A protein surface that mixes greasy helical side chains, a strand's backbone and scattered charges poses a chemical problem: a partner must cover the hydrocarbon without cutting polar groups off from both water and hydrogen-bond partners. Such is the site on our target, a CpXC domain-containing protein from Euryarchaeota.

Target sequence: MKIKKSIDELKKIKFNVKCPNCGQKIKFKEEIDLEAAFDVPNSVLEKFDSTLFQCECGNEFFGAETEESELIDDLIEVFNELKEEGRVSYENRIFSLDIGVFDGLKYLKRLKDIGDKYDRGDIFE

Starting minibinder, 91 residues: SEEEEEELERAEERLRRRQITIRVRPPPDIIPKSPAALYARIELAFLEAVMASIEKLEEQDLDEDEKKKVKRLREEVEEMMKEFEEKLRRR

Predicted complex (target, then binder):
């Protein structure tokens, strides 16, 4: 199976969060190295949580008030479990995953459950 | 059939002892700039590792029940990849 086409689609994912007041998608203007959340989770999550967003509906909110903050928390939990099992590493900004089909399917199903929890409202849209 | 499913479960047990773990490193030039992109990058890494592990099992000398199980695993993962690709296109 070739994944290259899916990688190109990742480059096109829009940068947005949902306003907790009206649900409108708001462009995420700041660049945050969210992948580093697996190495220094509290500081990266704190940076996202302290980012101020402004919605056309008049609401102003911090990242901490968003569903996306909770998604980051859930992903960090999965990554920490994988780290304790010796299946992931994040060294020198290189993410590495070492896993086989059976345990990998278990985590894929868990990731699907997480995505379903937060994918209401089409996070990728 | 129930008898066929029991044989596939036993084949799975044998495959678990023979599976090869795959190390993947997602391309460093894709930096997730949103929680959704982070989620997608993680899911892609798992899909890549799982599919590669399946391909390594397919290269082994498998009996008929093991081949059937690996085929079912491939079909399941290919369906997951299809759903993942659809999510990316709906953005």
């Amino acid at each position: 199976m070739k994944i290259k086409k899916s990688i190109d689609e990742l480059k096109k994912i829009k940068f947005n969060v949902k306003c907790p007041n009206c649900g409108q998608k708001i462009k995420f203007k700041e660049e945050i190295d969210l992948e580093a959340a697996f190495d220094v989770p509290n500081s990266v999550l704190e940076k996202f949580d302290s980012t101020l967003f402004q919605c056309e509906c008049g609401n102003e909110f911090f990242g901490a008030e968003t569903e996306e903050s909770e998604l980051i928390d859930d992903l960090i939990e999965v990554f920490n479990e994988l780290k304790e099992e010796g299946r992931v590493s994040y060294e020198n900004r290189i993410f590495s995953l070492d896993i086989g089909v059976f345990d990998g399917l278990k985590y894929l199903k868990r990731l699907k459950d997480i995505g379903d929890k937060y994918d209401r409202g089409d996070i990728f849209e | 059939s129930e008898e066929e499913e029991e044989e596939l479960e036993r084949a799975e047990e044998r495959l678990r002892r023979r599976q090869i773990t795959i190390r993947v490193r997602p391309p460093p030039d894709i930096i997730p700039k949103s929680p959704a992109a982070l989620y997608a990058r993680i899911e892609l890494a798992f899909l890549e590792a799982v599919m590669a592990s399946i391909e390594k099992l397919e290269e082994q000398d498998l009996d008929e029940d093991e081949k059937k199980k690996v085929k079912r695993l491939r079909e399941e993962v290919e369906e997951m990849m299809k759903e993942f690709e659809e999510k990316l296109r709906r953005r």

Every structure here is computed, and every verdict on binding comes from a prediction of the interface, not a measurement. Each step edits the incumbent, the best design so far. Edits always name binder residues, and target residues are identified as such.

Step 1. Does predicted binding rise after Arg16Ile?

Prediction: No, it stays flat, and the starting design remains the incumbent. In the binder's first helix, either side chain rests against target Phe102, which suggests that this contact needs hydrocarbon more than charge.

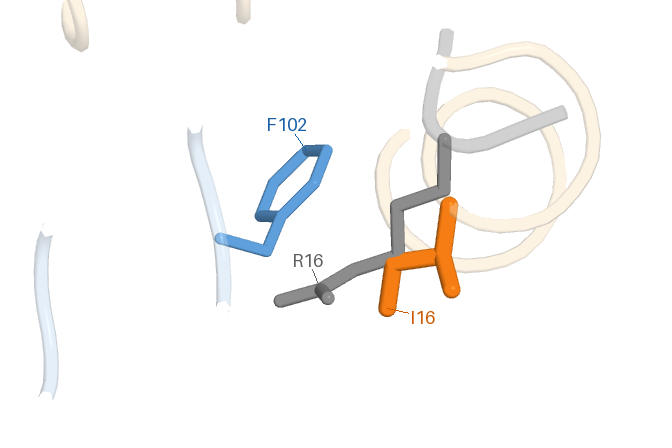
Arg16Ile beside target Phe102, with the old side chain gray, the new one orange and target residues blue. Here and below, any dashes link polar atoms that lie close in one sampled model; only those that persist from model to model count as bonds in the text.

Step 2. A colleague expects Leu47Ile to bind more poorly than the incumbent. Do you agree?

Prediction: No, binding is comparable, and the edit is set aside. Both isomers reach target Leu108 from the binder's second helix, so moving the branch point seems to matter little.

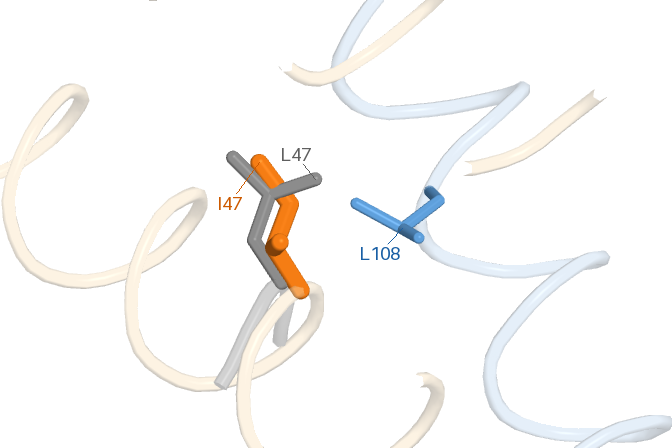
Leu47Ile beside target Leu108.

Step 3. If we make Ile42Phe, do we lose predicted affinity?

Prediction: No, we gain it, and this becomes the incumbent. From the second helix, isoleucine meets target Phe38, Leu75 and Leu111. Phenylalanine exchanges target Leu75 for Phe79 and Phe95. The larger ring probably fills this aromatic pocket more fully.

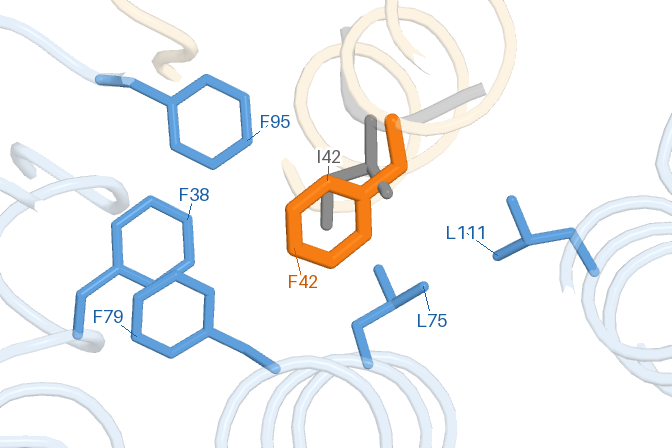
Ile42Phe among target Phe38, Leu75, Phe79, Phe95 and Leu111.

Step 4. Does predicted binding rise after Pro35Ala/Ala36Gly/Leu44Gly?

Prediction: No, it falls, and the incumbent stays. All three edits shrink second-helix side chains. Position 35 loses target Leu34 and Glu68, position 36 loosens its hold on target Ile123 and Phe124, and position 44 largely withdraws from target Ile3, Ser6, Ile7 and Leu10. Lost packing or a floppier helix could be responsible, but no single edit can be blamed.

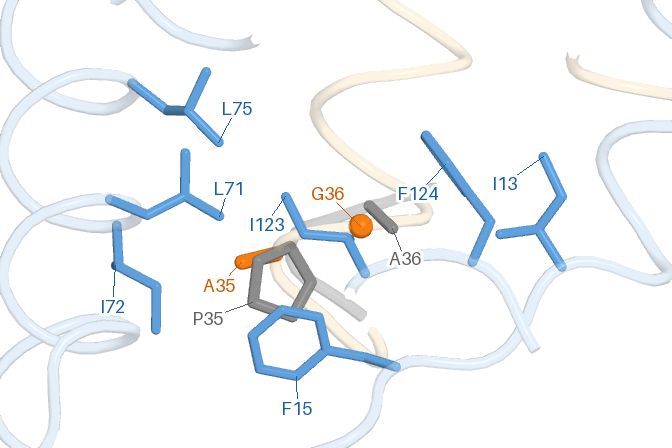
Pro35Ala/Ala36Gly near target Phe15, Leu71, Ile72, Ile123 and Phe124.

Step 5. Is Arg23Lys/Arg41Asn/Ala49Gln a weaker predicted binder, as a colleague suspects?

Prediction: Yes, far weaker, so it is discarded. In the second helix, binder Arg41 forms a salt bridge with target Glu35, whereas Asn41 finds no lasting partner. Binder Gln49 loses alanine's faint contact with target Leu97 and Ile99, and strand position 23 remains peripheral. The broken bridge is a plausible cause, though it is not tested alone.

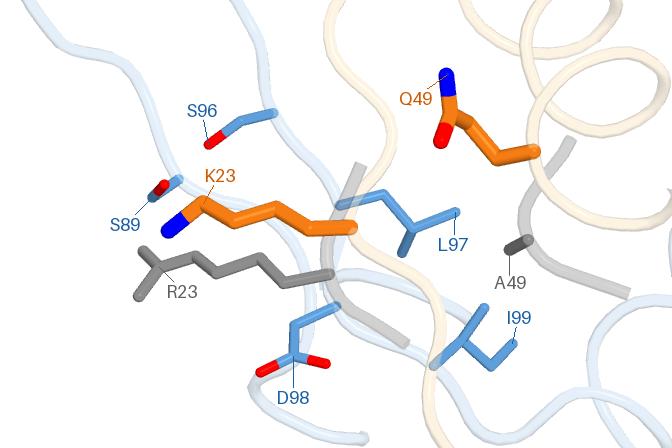
Arg23Lys/Ala49Gln near target Ser96, Leu97, Asp98 and Ile99.

Step 6. If we make Leu88Arg, do we lose predicted affinity?

Prediction: Yes, it falls sharply, and the incumbent stands. Leucine, late in the third helix, lies against target Ser6 and Glu9. Arginine holds no stable contact, despite that acidic neighbor, and binder Pro27 and Ile30 lose packing too. An opposite charge nearby seems a poor substitute for fit.

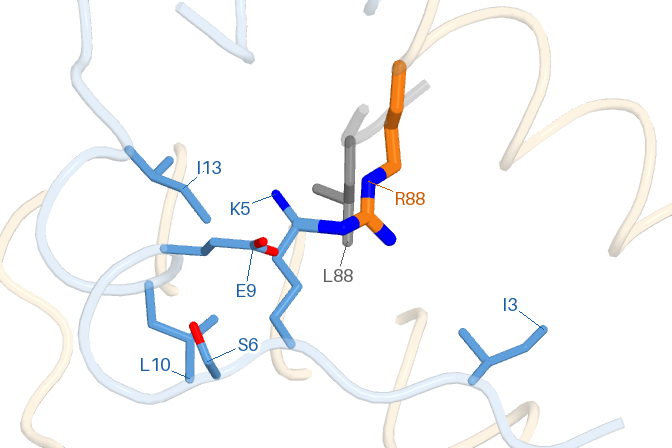
Leu88Arg near target Ser6, Glu9, Leu10 and Ile13.

Step 7. Does predicted binding rise after Lys33Ala/Ala37Met/Phe42Val?

Prediction: No, it falls, and the edits are dropped. Loop position 33 loses its salt bridge to target Glu31, and second-helix Met37 only grazes target Ile13, where alanine sits snugly. Binder Val42 keeps target Leu111 but loses the pocket's phenylalanines. That agrees with a preference for bulk at 42, although the other edits may contribute.

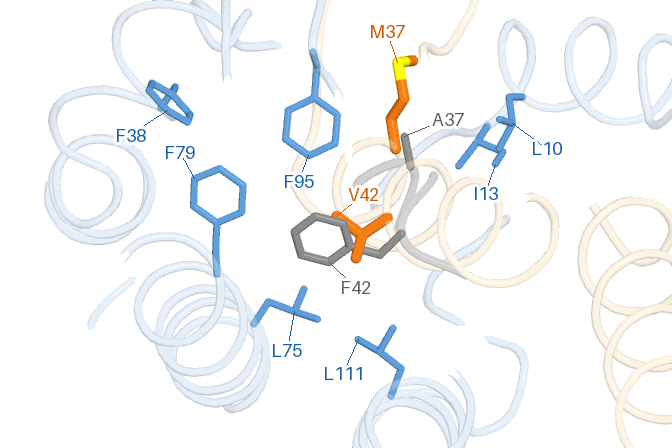
Ala37Met/Phe42Val near target Ile13, Phe38, Phe79, Phe95 and Leu111.

Step 8. A colleague thinks Ile31Asp weakens predicted binding. What is your opinion?

Prediction: Your colleague is right, and isoleucine stays. This loop position brushes target Asp33 and Arg93 before the edit, and target Leu34 afterward. Repulsion from target Asp33 is possible, and contacts shift at binder Pro32 and Pro35, but such light touches do not settle the cause.

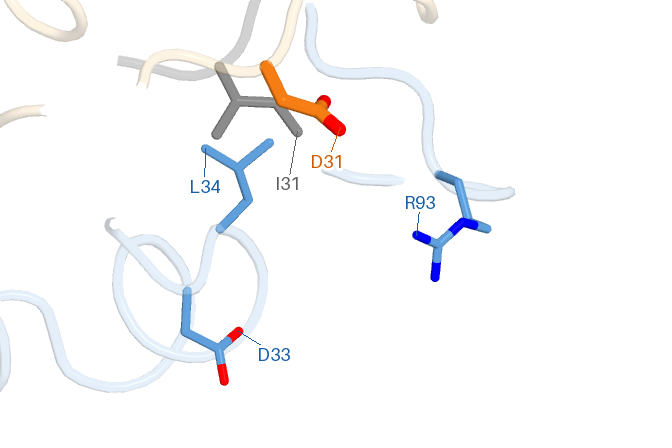
Ile31Asp near target Asp33, Leu34 and Arg93.

Step 9. If we make Ile22Gly/Pro26Ile/Ala36Gly, do we lose predicted affinity?

Prediction: No, we gain it, and all three edits carry forward. In the binder's strand, Gly22 retains the backbone hydrogen bond to target Ile99, while Ile26 keeps the packing against target Phe95 and adds a backbone bond to it. Binder Gly36 makes only glancing contacts. Proline lacks an amide hydrogen, so replacing it plausibly extends the strand pairing, though credit belongs to the set.

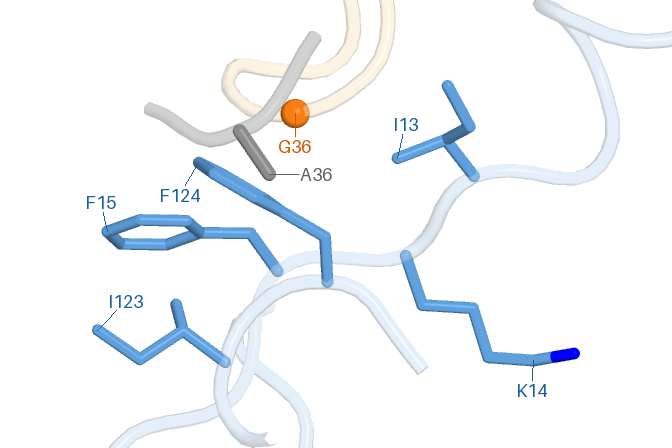
Ala36Gly near target Ile13, Lys14, Phe15, Ile123 and Phe124.

Step 10. Does predicted binding rise after Arg25Glu?

Prediction: No, it stays level, and arginine remains. Either side chain leans on target Ile94 from the binder's strand. Tolerance of a full charge reversal suggests that charge matters little here.

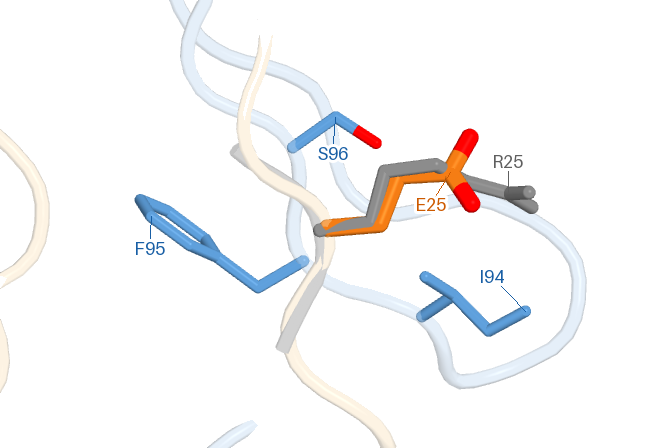
Arg25Glu beside target Ile94, Phe95 and Ser96.

Step 11. Is a colleague right to expect poorer binding from Ile26Tyr/Leu88Arg/Arg91Ile?

Prediction: Yes, it is poorer, and the incumbent holds. Binder Tyr26 preserves both bond and packing with target Phe95. Binder Arg88 lets go of target Ser6 and Leu10, and terminal Ile91 lies against target Phe124 without arginine's hydrogen bond to its backbone. Step 6 makes Leu88Arg the leading suspect, without clearing the others.

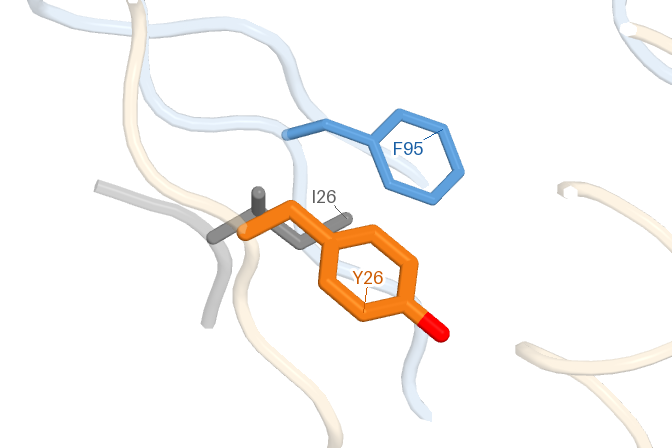
Ile26Tyr beside target Phe95.

Step 12. If we make Leu38Arg, do we lose predicted affinity?

Prediction: Yes, it falls, so leucine stays. In the second helix, leucine nestles against target Ile32 and Leu34. Arginine keeps the latter and hydrogen-bonds to the backbone of the former, but binder Lys33 loses its own bond there. Trading one bond for another probably fails to repay the cost of putting charge among hydrophobic groups.

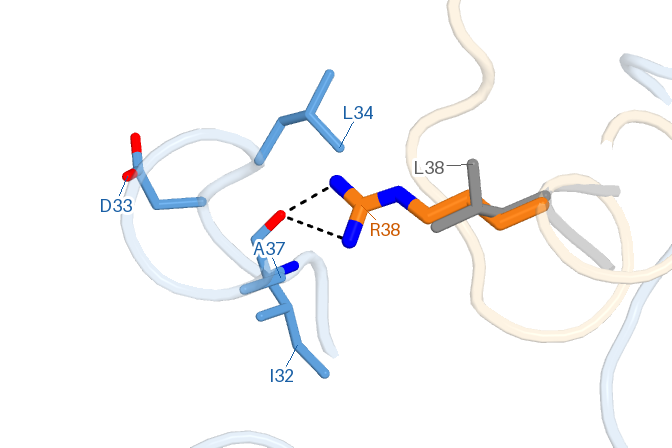
Leu38Arg near target Ile32, Asp33, Leu34 and Ala37.

Step 13. Does predicted binding rise after Phe46Val?

Prediction: No, it stays flat, and phenylalanine is retained. This second-helix position keeps target Leu97 and Leu108 and gains Gly104, but loses target Leu82, Ile99, Tyr107 and Leu111. New third-helix contacts with target Leu105 and Lys109 may compensate. A well-connected residue is not necessarily indispensable.

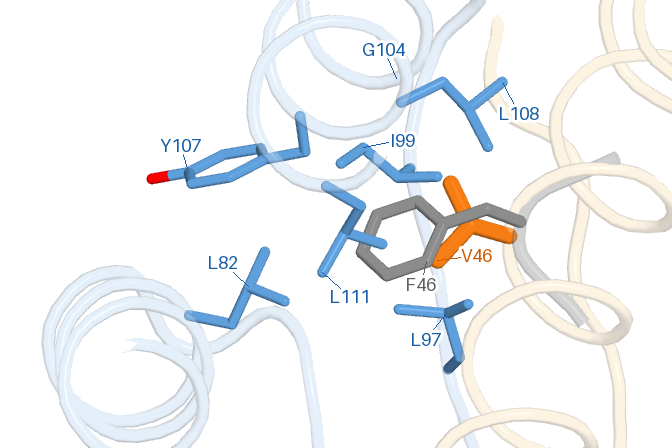
Phe46Val among target Leu82, Leu97, Ile99, Gly104, Tyr107, Leu108 and Leu111.

Step 14. A colleague expects Pro35Ala/Glu43Lys/Lys87Arg to bind more poorly. Do you agree?

Prediction: No, it binds more strongly and becomes the incumbent. Position 35 keeps target Phe15 and trades target Phe28 and Ile32 for Glu68, Leu71 and Ile72. Third-helix Arg87 forms a salt bridge to target Asp119, where lysine has no regular partner, while second-helix position 43 stays marginal. The whole binder shifts, and its Lys33 now bonds backbone to backbone with target Asn16, so the gain cannot be assigned to one edit.

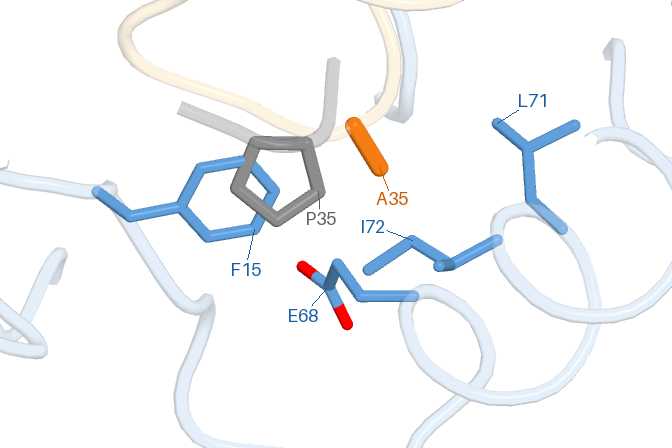
Pro35Ala near target Phe15, Glu68, Leu71 and Ile72, with the old binder laid onto the new pose.

Step 15. If we make Arg90Tyr, do we lose predicted affinity?

Prediction: No, affinity is kept, and so is the incumbent. At the end of the third helix, neither side chain engages the target consistently, which probably explains the indifference.

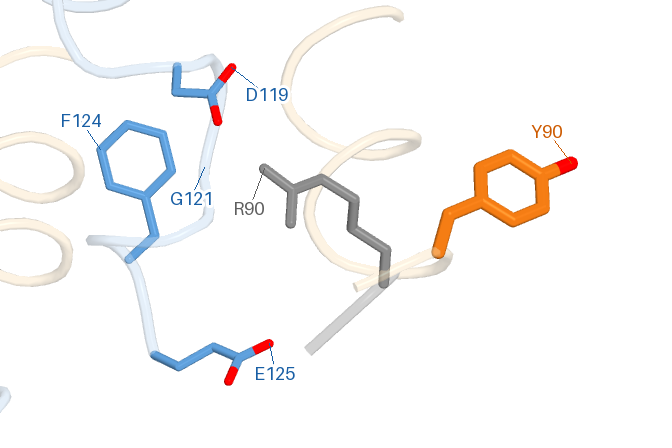
Arg90Tyr with target Asp119, Gly121, Phe124 and Glu125.

Step 16. Does predicted binding rise after Thr21Ser/Ala35Pro/Arg87Lys?

Prediction: No, it falls, and the incumbent stays. Binder Ser21, in the loop before the strand, keeps the hydrogen bond to target Asp98 but loses target Gly100. Binder Pro35 trades target Glu68 and Leu71 for Phe48, and binder Lys87 exchanges the bridge to target Asp119 for contact with target Phe124. Any of these could contribute.

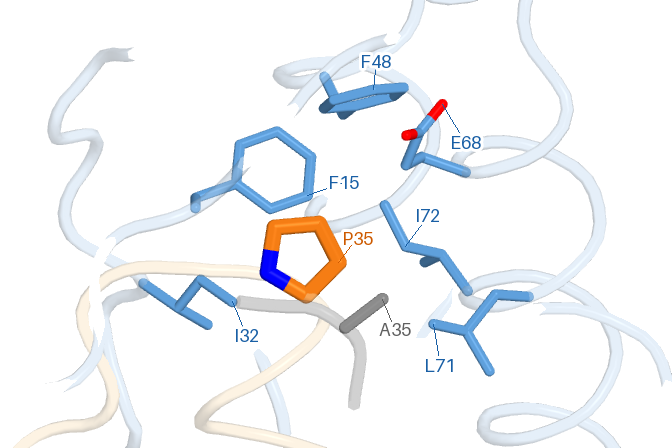
Ala35Pro near target Phe15, Phe48, Glu68, Leu71 and Ile72.

Step 17. Does Thr21Ser/Arg25Glu/Lys43Glu weaken predicted binding, as a colleague believes?

Prediction: Yes, greatly, and the edits are rejected. Binder Ser21 again loses target Gly100, while positions 25 and 43 keep their neighbors. Farther off, the binder's long loop releases target Lys11, Ile13 and Asn16. Two charge reversals might together disturb the fit, but the local contacts do not explain so large a drop.

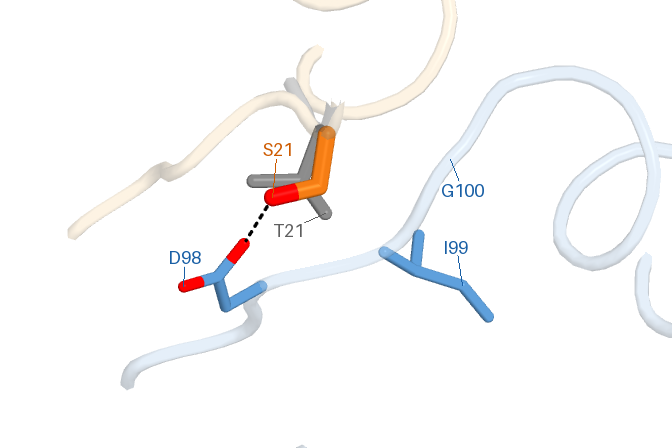
Thr21Ser beside target Asp98, Ile99 and Gly100.

Step 18. If we make Ser34Lys, do we lose predicted affinity?

Prediction: No, it is about the same, and the incumbent remains. In the loop, serine skims target Phe15, Asn16 and Glu125, whereas lysine meets target Glu31 and approaches the like charge of target Lys27. The binder shifts, and its Lys33 switches backbone partners from target Asn16 to Ile32. Gains and losses seem to cancel.

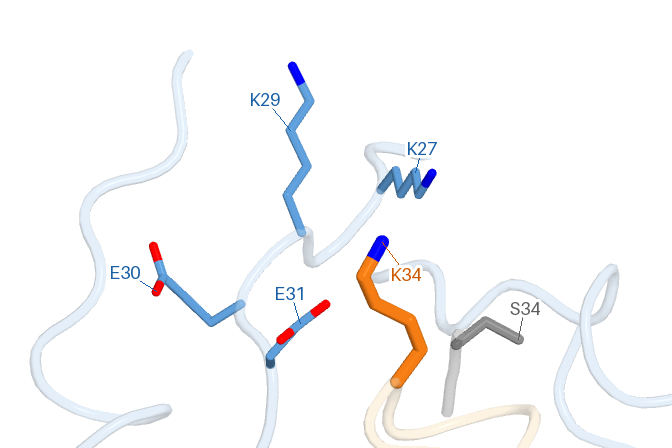
Ser34Lys near target Lys27, Lys29, Glu30 and Glu31, with the old binder laid onto the new pose.

The best design is the incumbent from step 14, predicted to bind far better than the start, with a confidently modelled interface. It carries Ile22Gly/Pro26Ile/Pro35Ala/Ala36Gly/Ile42Phe/Glu43Lys/Lys87Arg.

Final sequence: SEEEEEELERAEERLRRRQITGRVRIPPDIIPKSAGALYARFKLAFLEAVMASIEKLEEQDLDEDEKKKVKRLREEVEEMMKEFEERLRRR

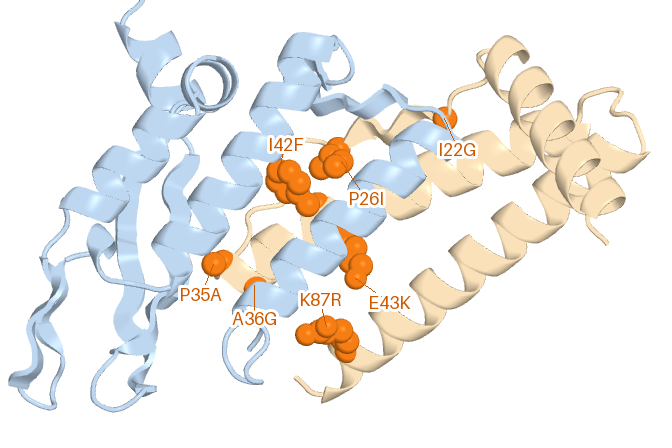
The final complex, with the target pale blue, the binder pale orange and side chains that differ from the start as orange spheres.

The predictions favor a binder that lays a hydrophobic helix face, built from Leu38, Tyr39, Phe42, Phe46 and Val50, against target Leu75, Phe79, Leu108, Leu111 and their neighbors. The clearest preference is an aromatic ring at binder position 42, while 46 tolerates valine and 47 isoleucine. Alongside, binder positions 22, 24 and 26 pair through their backbones with target Ile99, Leu97 and Phe95, which appears to suit a residue with an amide hydrogen at 26. The first helix covers target Phe102, accepting arginine or isoleucine at 16.

Binder Ala35, Lys43 and Arg87, the last bridging to target Asp119, are favored as a group. Context counts, since Pro35Ala and Ala36Gly each appear in both a gain and a loss. Single edits at binder positions 25, 34 and 90 make little difference. The predictions argue against aspartate at 31 and arginine at 38 or 88, where aliphatic side chains fare better even when their contacts look modest, and against combinations that strip packing from the second helix and break nearby salt bridges.